Designing a minibinder for ribosomal protein L7ae

The target is 50S ribosomal protein L7ae from Bacillota.

Target sequence: MNHIYGTLGIAKAARKLVSGDLLIDAIAQKRVNLVIVCEDASDRTKKNIQNKCAHYLIPCHVYGTVAQMSAALSAHRVAVGIADQGFSKSILNSLKEVKV

Starting binder sequence: DSERELEEEILSFAASLMGELLNIKSPSGRARRIREFRRRRGVSSRLFRRVADIVLRLAEENIDDEALVRGFEAAFREVLQ

In silico complex, binder last:
Amino acid sequence: MNHIYGTLGIAKAARKLVSGDLLIDAIAQKRVNLVIVCEDASDRTKKNIQNKCAHYLIPCHVYGTVAQMSAALSAHRVAVGIADQGFSKSILNSLKEVKV
Amino acid sequence: DSERELEEEILSFAASLMGELLNIKSPSGRARRIREFRRRRGVSSRLFRRVADIVLRLAEENIDDEALVRGFEAAFREVLQ
């Protein structure tokens, strides 16, 4: 029942996700509206992605596990960028509601 | 191949519309947004039916909330009649 992973699945099916080798360049080119990094990604990976997102003013959230993200995307991924404002807004709203 | 290029463009339109609809809570709001989207993009009725089919398939395959899926269906039915 996780709205965030459901919306990621939709975004993947609609070819609106960027991940893997292309993610850093997509952040730098501002081709993504939101980035999600797994909590159990390495500290080096999290810091690198978070720093890039901060520099280019892309929202970045640490959320969930590699296992959860990989299951949702049917591929091993530690981070993903969402290249659609509507999908990104829906995910952001859900992330804000999880926070107390 | 122009047919392949058209299919990719239709998928991109469907993704954009679905992204907008996911952020709208009311049935009348969804129908209004669908009408606005159709006018802005200038898409023929025939092509827009293909866009609607893709959005509804994405919803049925990826959304667990049955009431939301039926809400999408009702909004498209209202617009396309």
């Amino acid at each position: 029942m996780n709205h965030i992973y459901g919306t990621l699945g939709i975004a993947k099916a609609a070819r609106k996700l960027v991940s893997g080798d292309l993610l850093i360049d997509a952040i730098a080119q501002k081709r993504v509206n939101l980035v999600i990094v797994c909590e159990d990604a390495s500290d080096r990976t999290k810091k690198n992605i978070q720093n890039k997102c901060a520099h280019y003013l892309i929202p970045c959230h640490v959320y969930g596990t590699v296992a959860q993200m990989s299951a949702a995307l049917s591929a091993h991924r530690v981070a993903v960028g969402i290249a659609d404002q509507g999908f990104s807004k829906s995910i952001l709203n859900s992330l804000k509601e999880v926070k107390v | 191949d122009s047919e392949r290029e058209l299919e990719e463009e239709i998928l991109s339109f469907a993704a954009s519309l679905m992204g907008e609809l996911l952020n709208i809570k009311s049935p009348s709001g969804r129908a209004r947004r669908i009408r606005e989207f159709r006018r802005r993009r200038g898409v023929s009725s025939r092509l827009f039916r293909r866009v609607a089919d893709i959005v509804l398939r994405l919803a049925e395959e990826n959304i667990d909330d049955e009431a939301l899926v039926r809400g999408f269906e009702a909004a498209f039915r209202e617009v396309l009649q």

Every structure and binding outcome described here comes from computation, and none from experimental measurement.

What happens when the binder's asparagine 62 is changed to lysine? The mutation is predicted to weaken binding, so the starting design remains the current lead. Asn62, in the third helix, rests against the target's Ile10, whereas the lysine variant cannot be placed reliably on the target. A longer, positively charged side chain may be a poor neighbor for this hydrophobic residue.

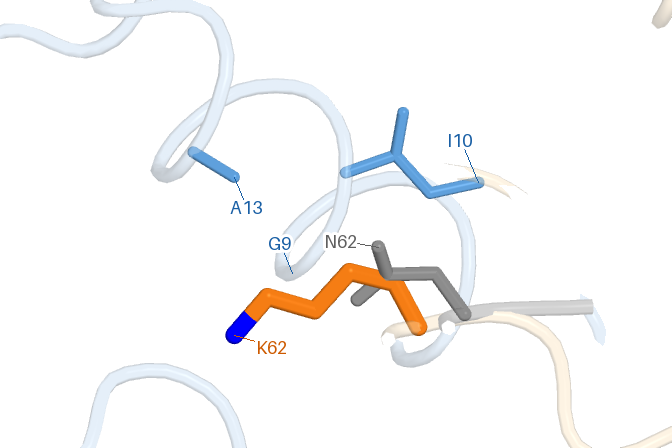
Asparagine 62 to lysine, with the old side chain in gray, the new one in orange and target residues Gly9, Ile10 and Ala13 in blue. Each close-up shows one of several predicted models, with close polar atoms joined by dashes; the discussion ignores those that don't recur across predictions.

What about changing serine 16 to glutamate and glutamate 60 to arginine? The pair is predicted to strengthen binding, and both mutations enter the current lead. Ser16, in the binder's first helix, only grazes the target's Asp84, and Glu16 makes no lasting contact. Position 60, in the third helix, has none before or after, so the contacts do not explain the gain.

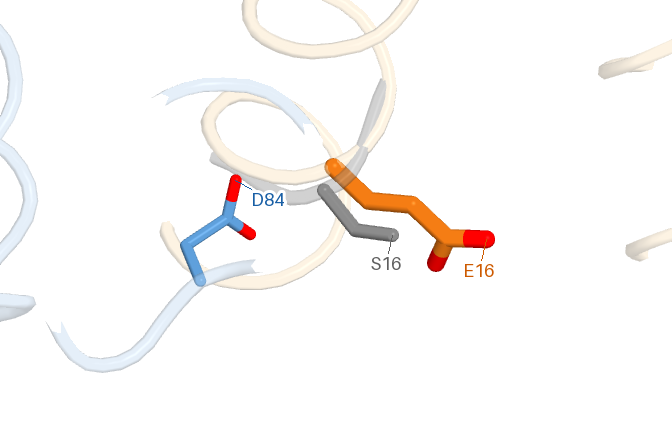
Serine 16 to glutamate, shown with the target's Asp84.

How does the design fare with leucine 22 to phenylalanine and asparagine 62 to phenylalanine? It is a much poorer predicted binder, and the pair is dropped. In the current lead, Leu22 of the first helix meets the target's Phe87, and Asn62 meets the target's Ile10. The variant has no dependable binding position. Either ring may be too bulky, but this step cannot separate them.

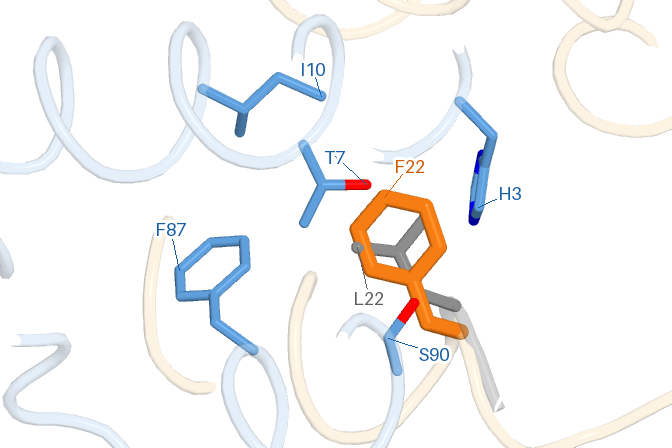
Leucine 22 to phenylalanine among target residues His3, Thr7, Ile10, Phe87 and Ser90.

What follows from leucine 11 to tyrosine together with leucine 58 to phenylalanine? This step is predicted to destabilize the complex greatly, and both leucines stay. Leu11, in the binder's first helix, lies against the target's Ala14 and Arg15, while Leu58, in the third, covers the target's Ile10 and Ala13. With the substitutions, no clear arrangement emerges, perhaps because rigid rings fit less well than branched aliphatic chains.

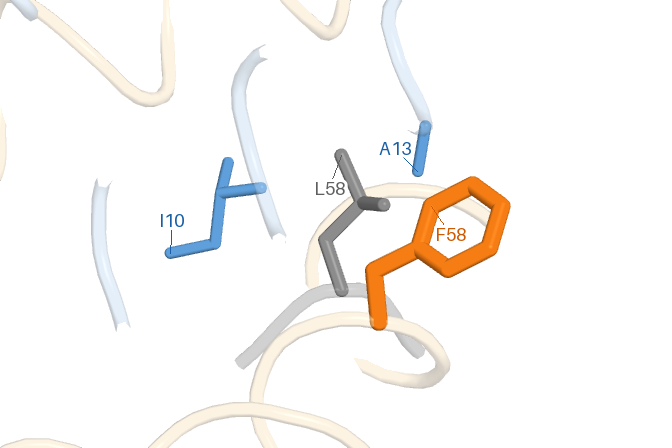
Leucine 58 to phenylalanine, overlaid on the earlier design's pose beside the target's Ile10 and Ala13.

How do leucine 22 to threonine and asparagine 62 to tyrosine compare with the current lead? They are predicted to weaken binding sharply and are set aside. The original residues touch the target's Phe87 and Ile10, respectively, but the variant's placement is uncertain. Threonine offers less hydrophobic surface than leucine and tyrosine needs more room than asparagine, so either could be responsible.

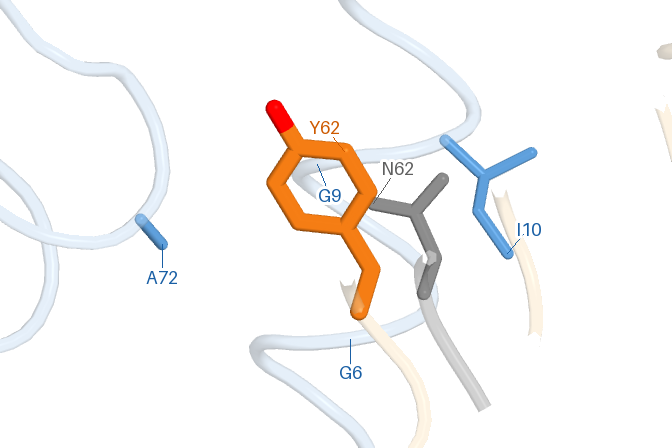
Asparagine 62 to tyrosine with target residues Gly6, Gly9, Ile10 and Ala72.

What is the effect of alanine 15 to tryptophan plus aspartate 64 to isoleucine? The result is a far poorer predicted binder, and neither mutation is kept. The binder's Ala15, in the first helix, nestles against the target's Lys16 and Phe87. Its loop residue Asp64 touches the target's Met1 and hydrogen bonds to that residue's backbone. The variant finds no settled fit, possibly because tryptophan crowds the site or because isoleucine's side chain cannot hydrogen bond.

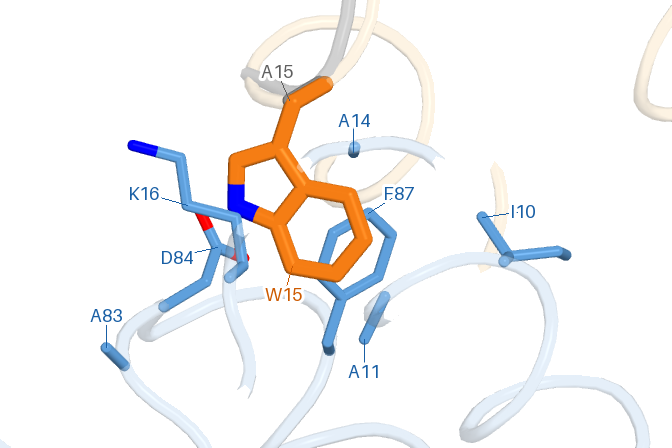
Alanine 15 to tryptophan, overlaid on the earlier design's pose, with target residues including Ala14, Lys16 and Phe87.

Where do leucine 11 to phenylalanine and leucine 22 to alanine take the design? They are predicted to destabilize the complex severely, so the current lead stands. The binder's Leu11 normally contacts the target's Ala14 and Arg15, and its Leu22 the target's Phe87. No trustworthy arrangement remains after the change. Extra bulk at position 11, lost hydrophobic surface at position 22, or both may be the cause.

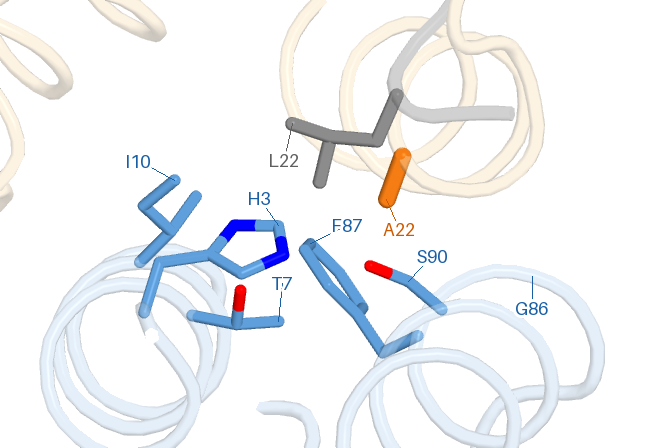
Leucine 22 to alanine with target residues including Ile10, Phe87 and Ser90.

What comes of asparagine 23 to aspartate with leucine 58 to tyrosine? The combination is predicted to weaken binding greatly and is discarded. Asn23, in the binder's first helix, hydrogen bonds to the backbone of the target's Gly86 and Ser90 and leans on its Lys89 and Ser90. The binder's Leu58 meets the target's Ile10 and Ala13. The variant cannot be positioned with confidence. Aspartate lacks the amide that can donate hydrogen bonds to backbone carbonyls, though tyrosine's size could matter just as much.

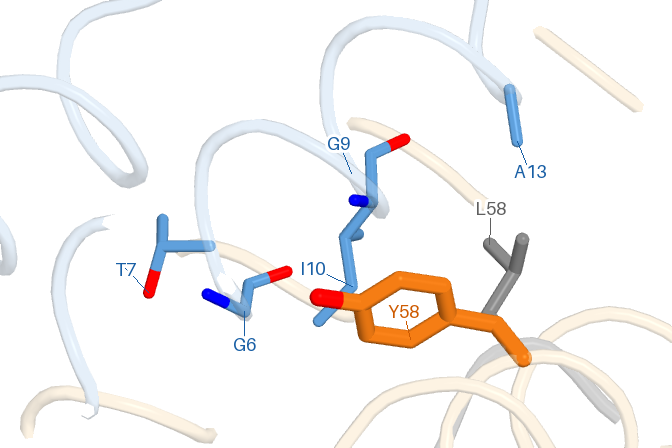
Leucine 58 to tyrosine, overlaid on the earlier design's pose, with target residues including Gly9, Ile10 and Ala13.

How does the binder respond to alanine 15 to methionine and leucine 22 to isoleucine? It is a much poorer predicted binder, and the current lead is unchanged. Both original residues touch the target's Phe87, with Ala15 also reaching the target's Lys16, while the variant's contacts cannot be assigned reliably. Both replacements are hydrophobic, which suggests that size or shape also matters at one or both positions.

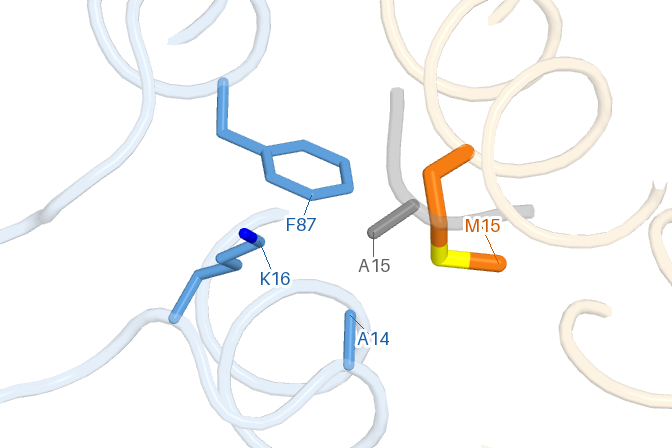
Alanine 15 to methionine beside the target's Ala14, Lys16 and Phe87.

What does asparagine 62 to lysine do now that the binder carries Glu16 and Arg60? It is predicted to weaken binding by a large margin and is again left out. Asn62 sits against the target's Ile10, and with lysine the binder once more lacks a well-defined position. The mutations adopted earlier do not appear to make lysine acceptable here.

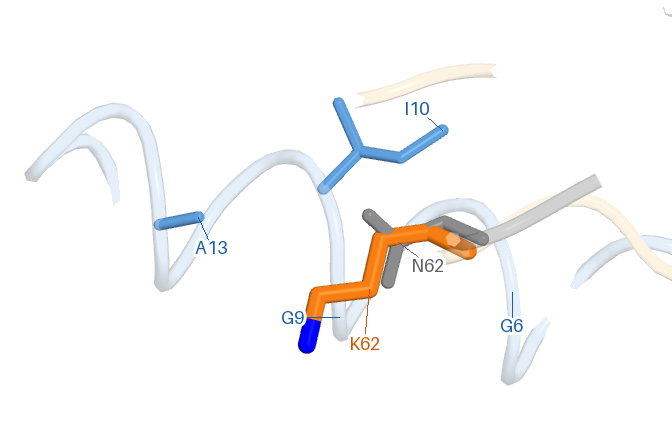
Asparagine 62 to lysine with target residues Gly6, Gly9, Ile10 and Ala13.

What results from methionine 18 to valine and leucine 22 to tryptophan? This step is predicted to destabilize the complex strongly and is not carried forward. Met18, in the binder's first helix, spans the target's Ile10 and Phe87, and Leu22, a turn away, shares the Phe87 contact. The variant yields no convincing complex. Valine may lack methionine's reach, and tryptophan may overfill the space beside it.

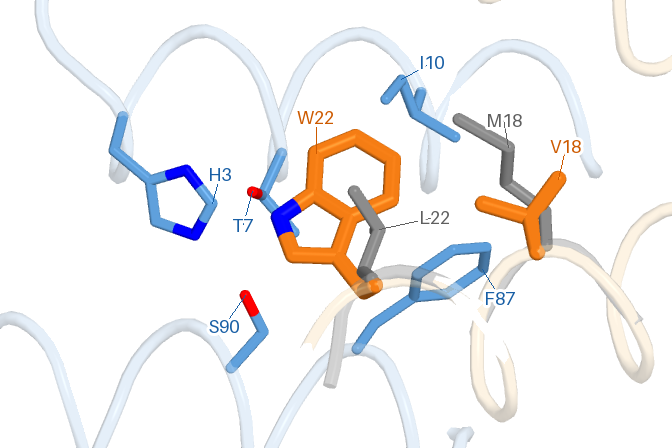
Leucine 22 to tryptophan and methionine 18 to valine, overlaid on the earlier design's pose, with target residues including Ile10 and Phe87.

What happens with serine 12 to isoleucine alone? The variant is a far poorer predicted binder, so serine stays. Ser12, in the binder's first helix, has no persistent contact with the target, yet isoleucine there leaves the whole binder without a reliable placement. The contacts offer no explanation for this loss.

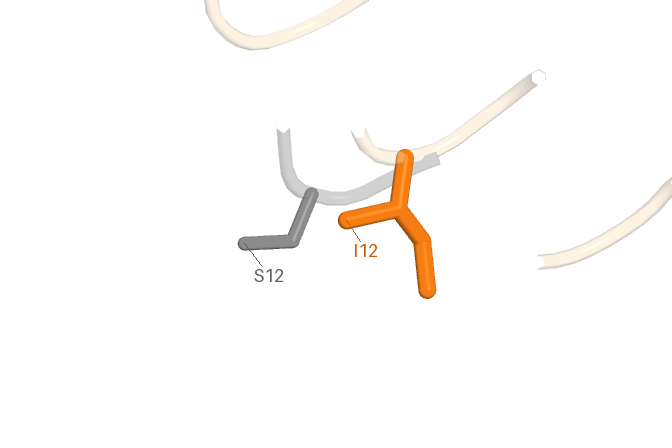
Serine 12 to isoleucine, with no target residue near enough to draw.

What happens with isoleucine 63 to leucine? The mutation is predicted to strengthen binding greatly, and it joins the current lead. Ile63, in the loop after the binder's third helix, touches only the target's Ile10. Leu63 keeps that contact and also reaches the target's His3 and Gly6. The two side chains are isomers, so the gain probably comes from shape: leucine branches farther from the backbone and may settle better over the surface that glycine leaves open.

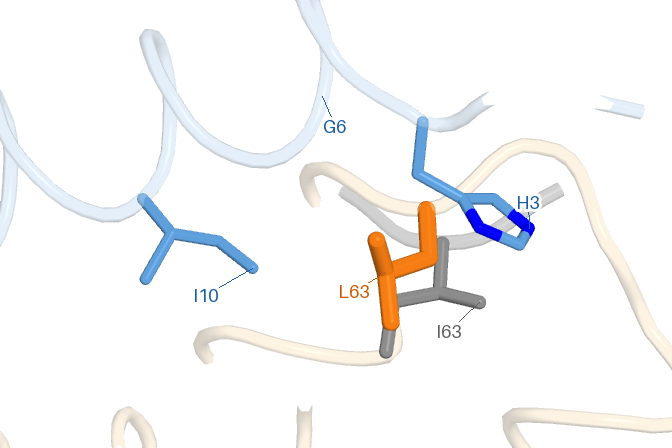
Isoleucine 63 to leucine with the target's His3, Gly6 and Ile10.

How do aspartate 1 to serine and arginine 33 to alanine affect the design? Together they are predicted to stabilize the complex, and both pass into the current lead. Position 1 is at the binder's amino terminus and position 33 is in its second helix. Neither holds a steady contact with the target before or after, so the gain is unexplained and cannot be assigned to either mutation.

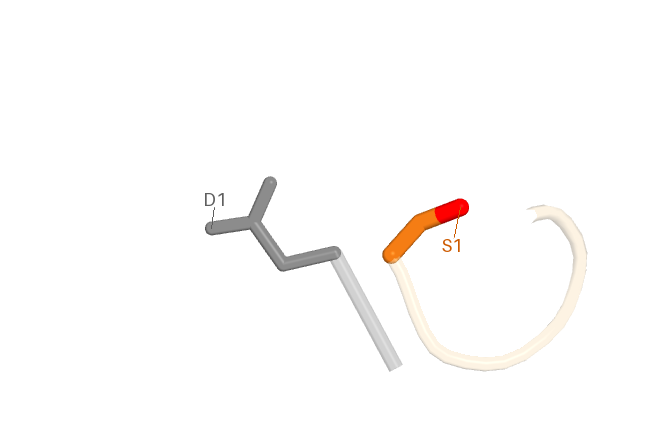
Aspartate 1 to serine, with no target residue close enough to show.

What do serine 12 to isoleucine and asparagine 62 to lysine do in combination? They are predicted to weaken binding and are not adopted. The binder's Ile12 now meets the target's Ala14 and Arg15, which its Leu11 gives up. Lys62 retains Asn62's contacts with the target's Gly6 and Ile10 but loses the one with Gly9. The binder's Ala15 trades the target's Phe87 for Ala13 and Ala14, and its Leu63 picks up the target's His3, a contact absent from the current lead by this stage. The pattern suggests a shifted first helix, with new contacts failing to make up for old ones.

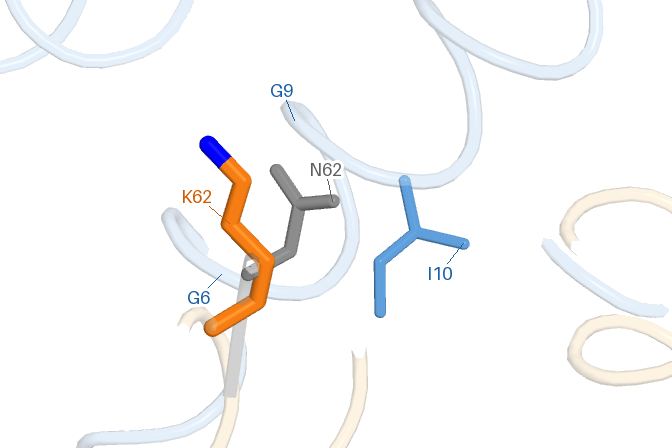
Asparagine 62 to lysine beside the target's Gly6, Gly9 and Ile10.

How does leucine 22 to valine fare by itself? It is predicted to destabilize the complex greatly, and leucine is retained. Leu22 presses on the target's Phe87, whereas Val22 touches the target's Ser90 instead, and the binder's Ala15 loses Phe87 too. This step isolates position 22 and suggests that a shorter side chain, branched close to the backbone, cannot sustain the packing around that ring.

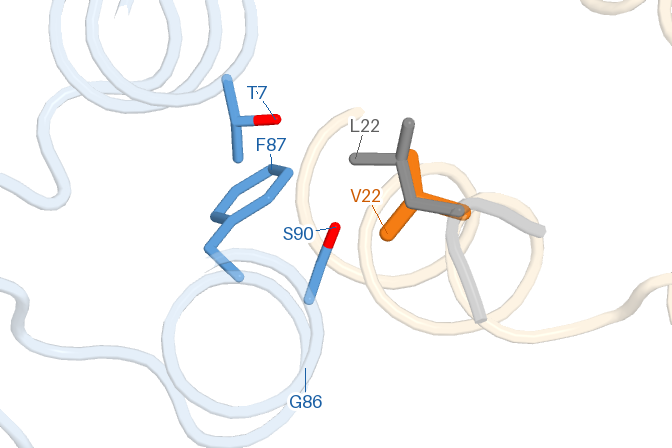
Leucine 22 to valine with target residues Thr7, Gly86, Phe87 and Ser90.

What is the outcome of phenylalanine 13 to alanine and serine 28 to alanine? Predicted binding is essentially unchanged, and the current lead stays as it is. These positions, in the binder's first and second helices, make no regular contact with the target in either form, which may be why even the loss of a large ring is tolerated.

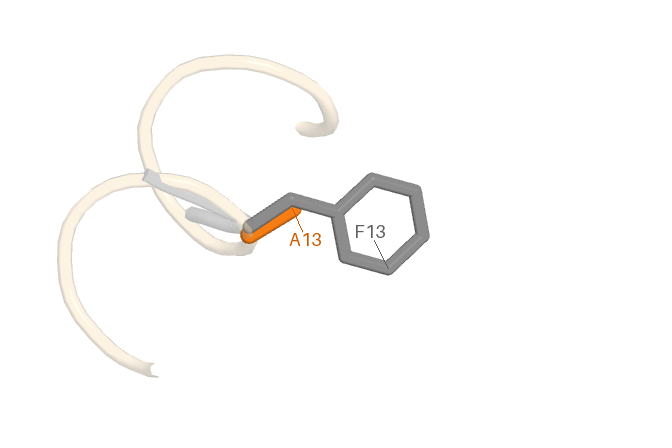
Phenylalanine 13 to alanine, with no target residue within drawing range.

What about leucine 63 to glutamate with aspartate 65 to alanine? The variant is a much poorer predicted binder and is rejected. In the binder's loop, Leu63 covers the target's Gly6 and Ile10, while Asp65 touches and hydrogen bonds to the target's His3. The variant has no clear binding position. Glutamate would bring charge to a nonpolar patch and alanine would remove a polar partner for histidine, and either could be costly.

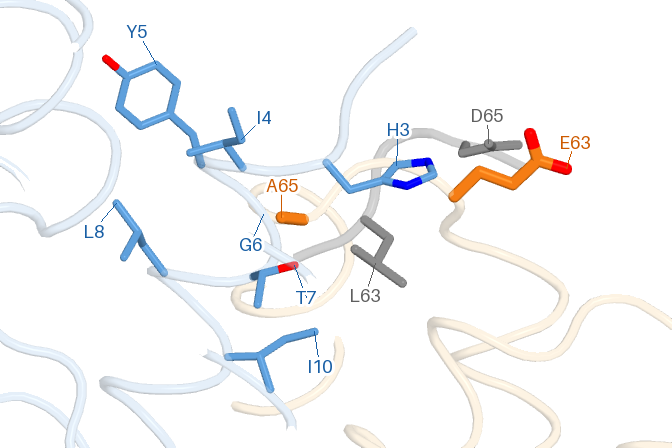
Leucine 63 to glutamate and aspartate 65 to alanine, overlaid on the earlier design's pose, with target residues including His3, Gly6 and Ile10.

What does alanine 74 to glutamate do? It leaves predicted binding about the same and is not taken up. Position 74 lies in the binder's fourth helix, where neither side chain engages the target consistently, so the added charge probably has little bearing on the interface.

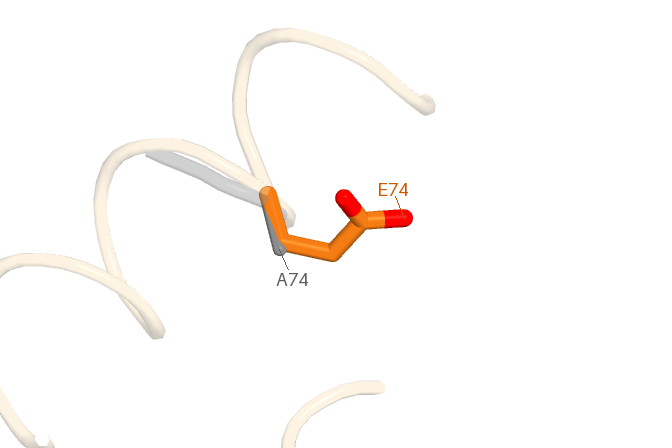
Alanine 74 to glutamate, with no target residue near enough to appear.

The best design overall carries aspartate 1 to serine, serine 16 to glutamate, arginine 33 to alanine, glutamate 60 to arginine and isoleucine 63 to leucine. It is a far better predicted binder than the starting design, and its interface is modelled with confidence.

Final binder sequence: SSERELEEEILSFAAELMGELLNIKSPSGRARAIREFRRRRGVSSRLFRRVADIVLRLARENLDDEALVRGFEAAFREVLQ

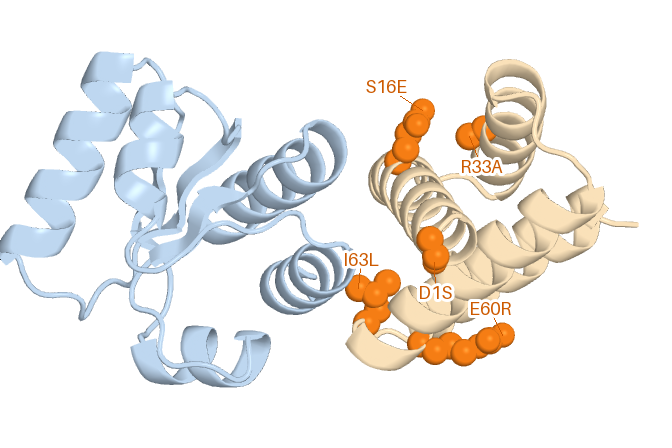
The whole final complex, with the target in pale blue, the binder in pale orange and the side chains that differ from the start as orange spheres.

For this target, the predictions favor closely fitted, nonaromatic side chains around its Ile10 and Phe87. On the binder, that means a small Ala15, a flexible Met18 and a full-length Leu22 against the target's Phe87, with Met18, Leu58 and Leu63 against the target's Ile10. The binder's Leu11 extends this surface to the target's Ala14 and Arg15. The case for leucine is clearest at positions 22 and 63, where single mutations show large effects.

The favored design also keeps compact polar residues: Asn23 for hydrogen bonds to the backbone of the target's Gly86 and Ser90, Asn62 against the target's Gly6, Gly9 and Ile10, Asp64 beside the target's Met1, and Asp65 for a hydrogen bond to the target's His3.

The predictions argue against lysine at binder position 62, valine at 22 and isoleucine at 12. They also disfavor aromatic rings at 11, 15, 22, 58 and 62, and negative charge at 23 and 63, although that evidence comes only from paired mutations.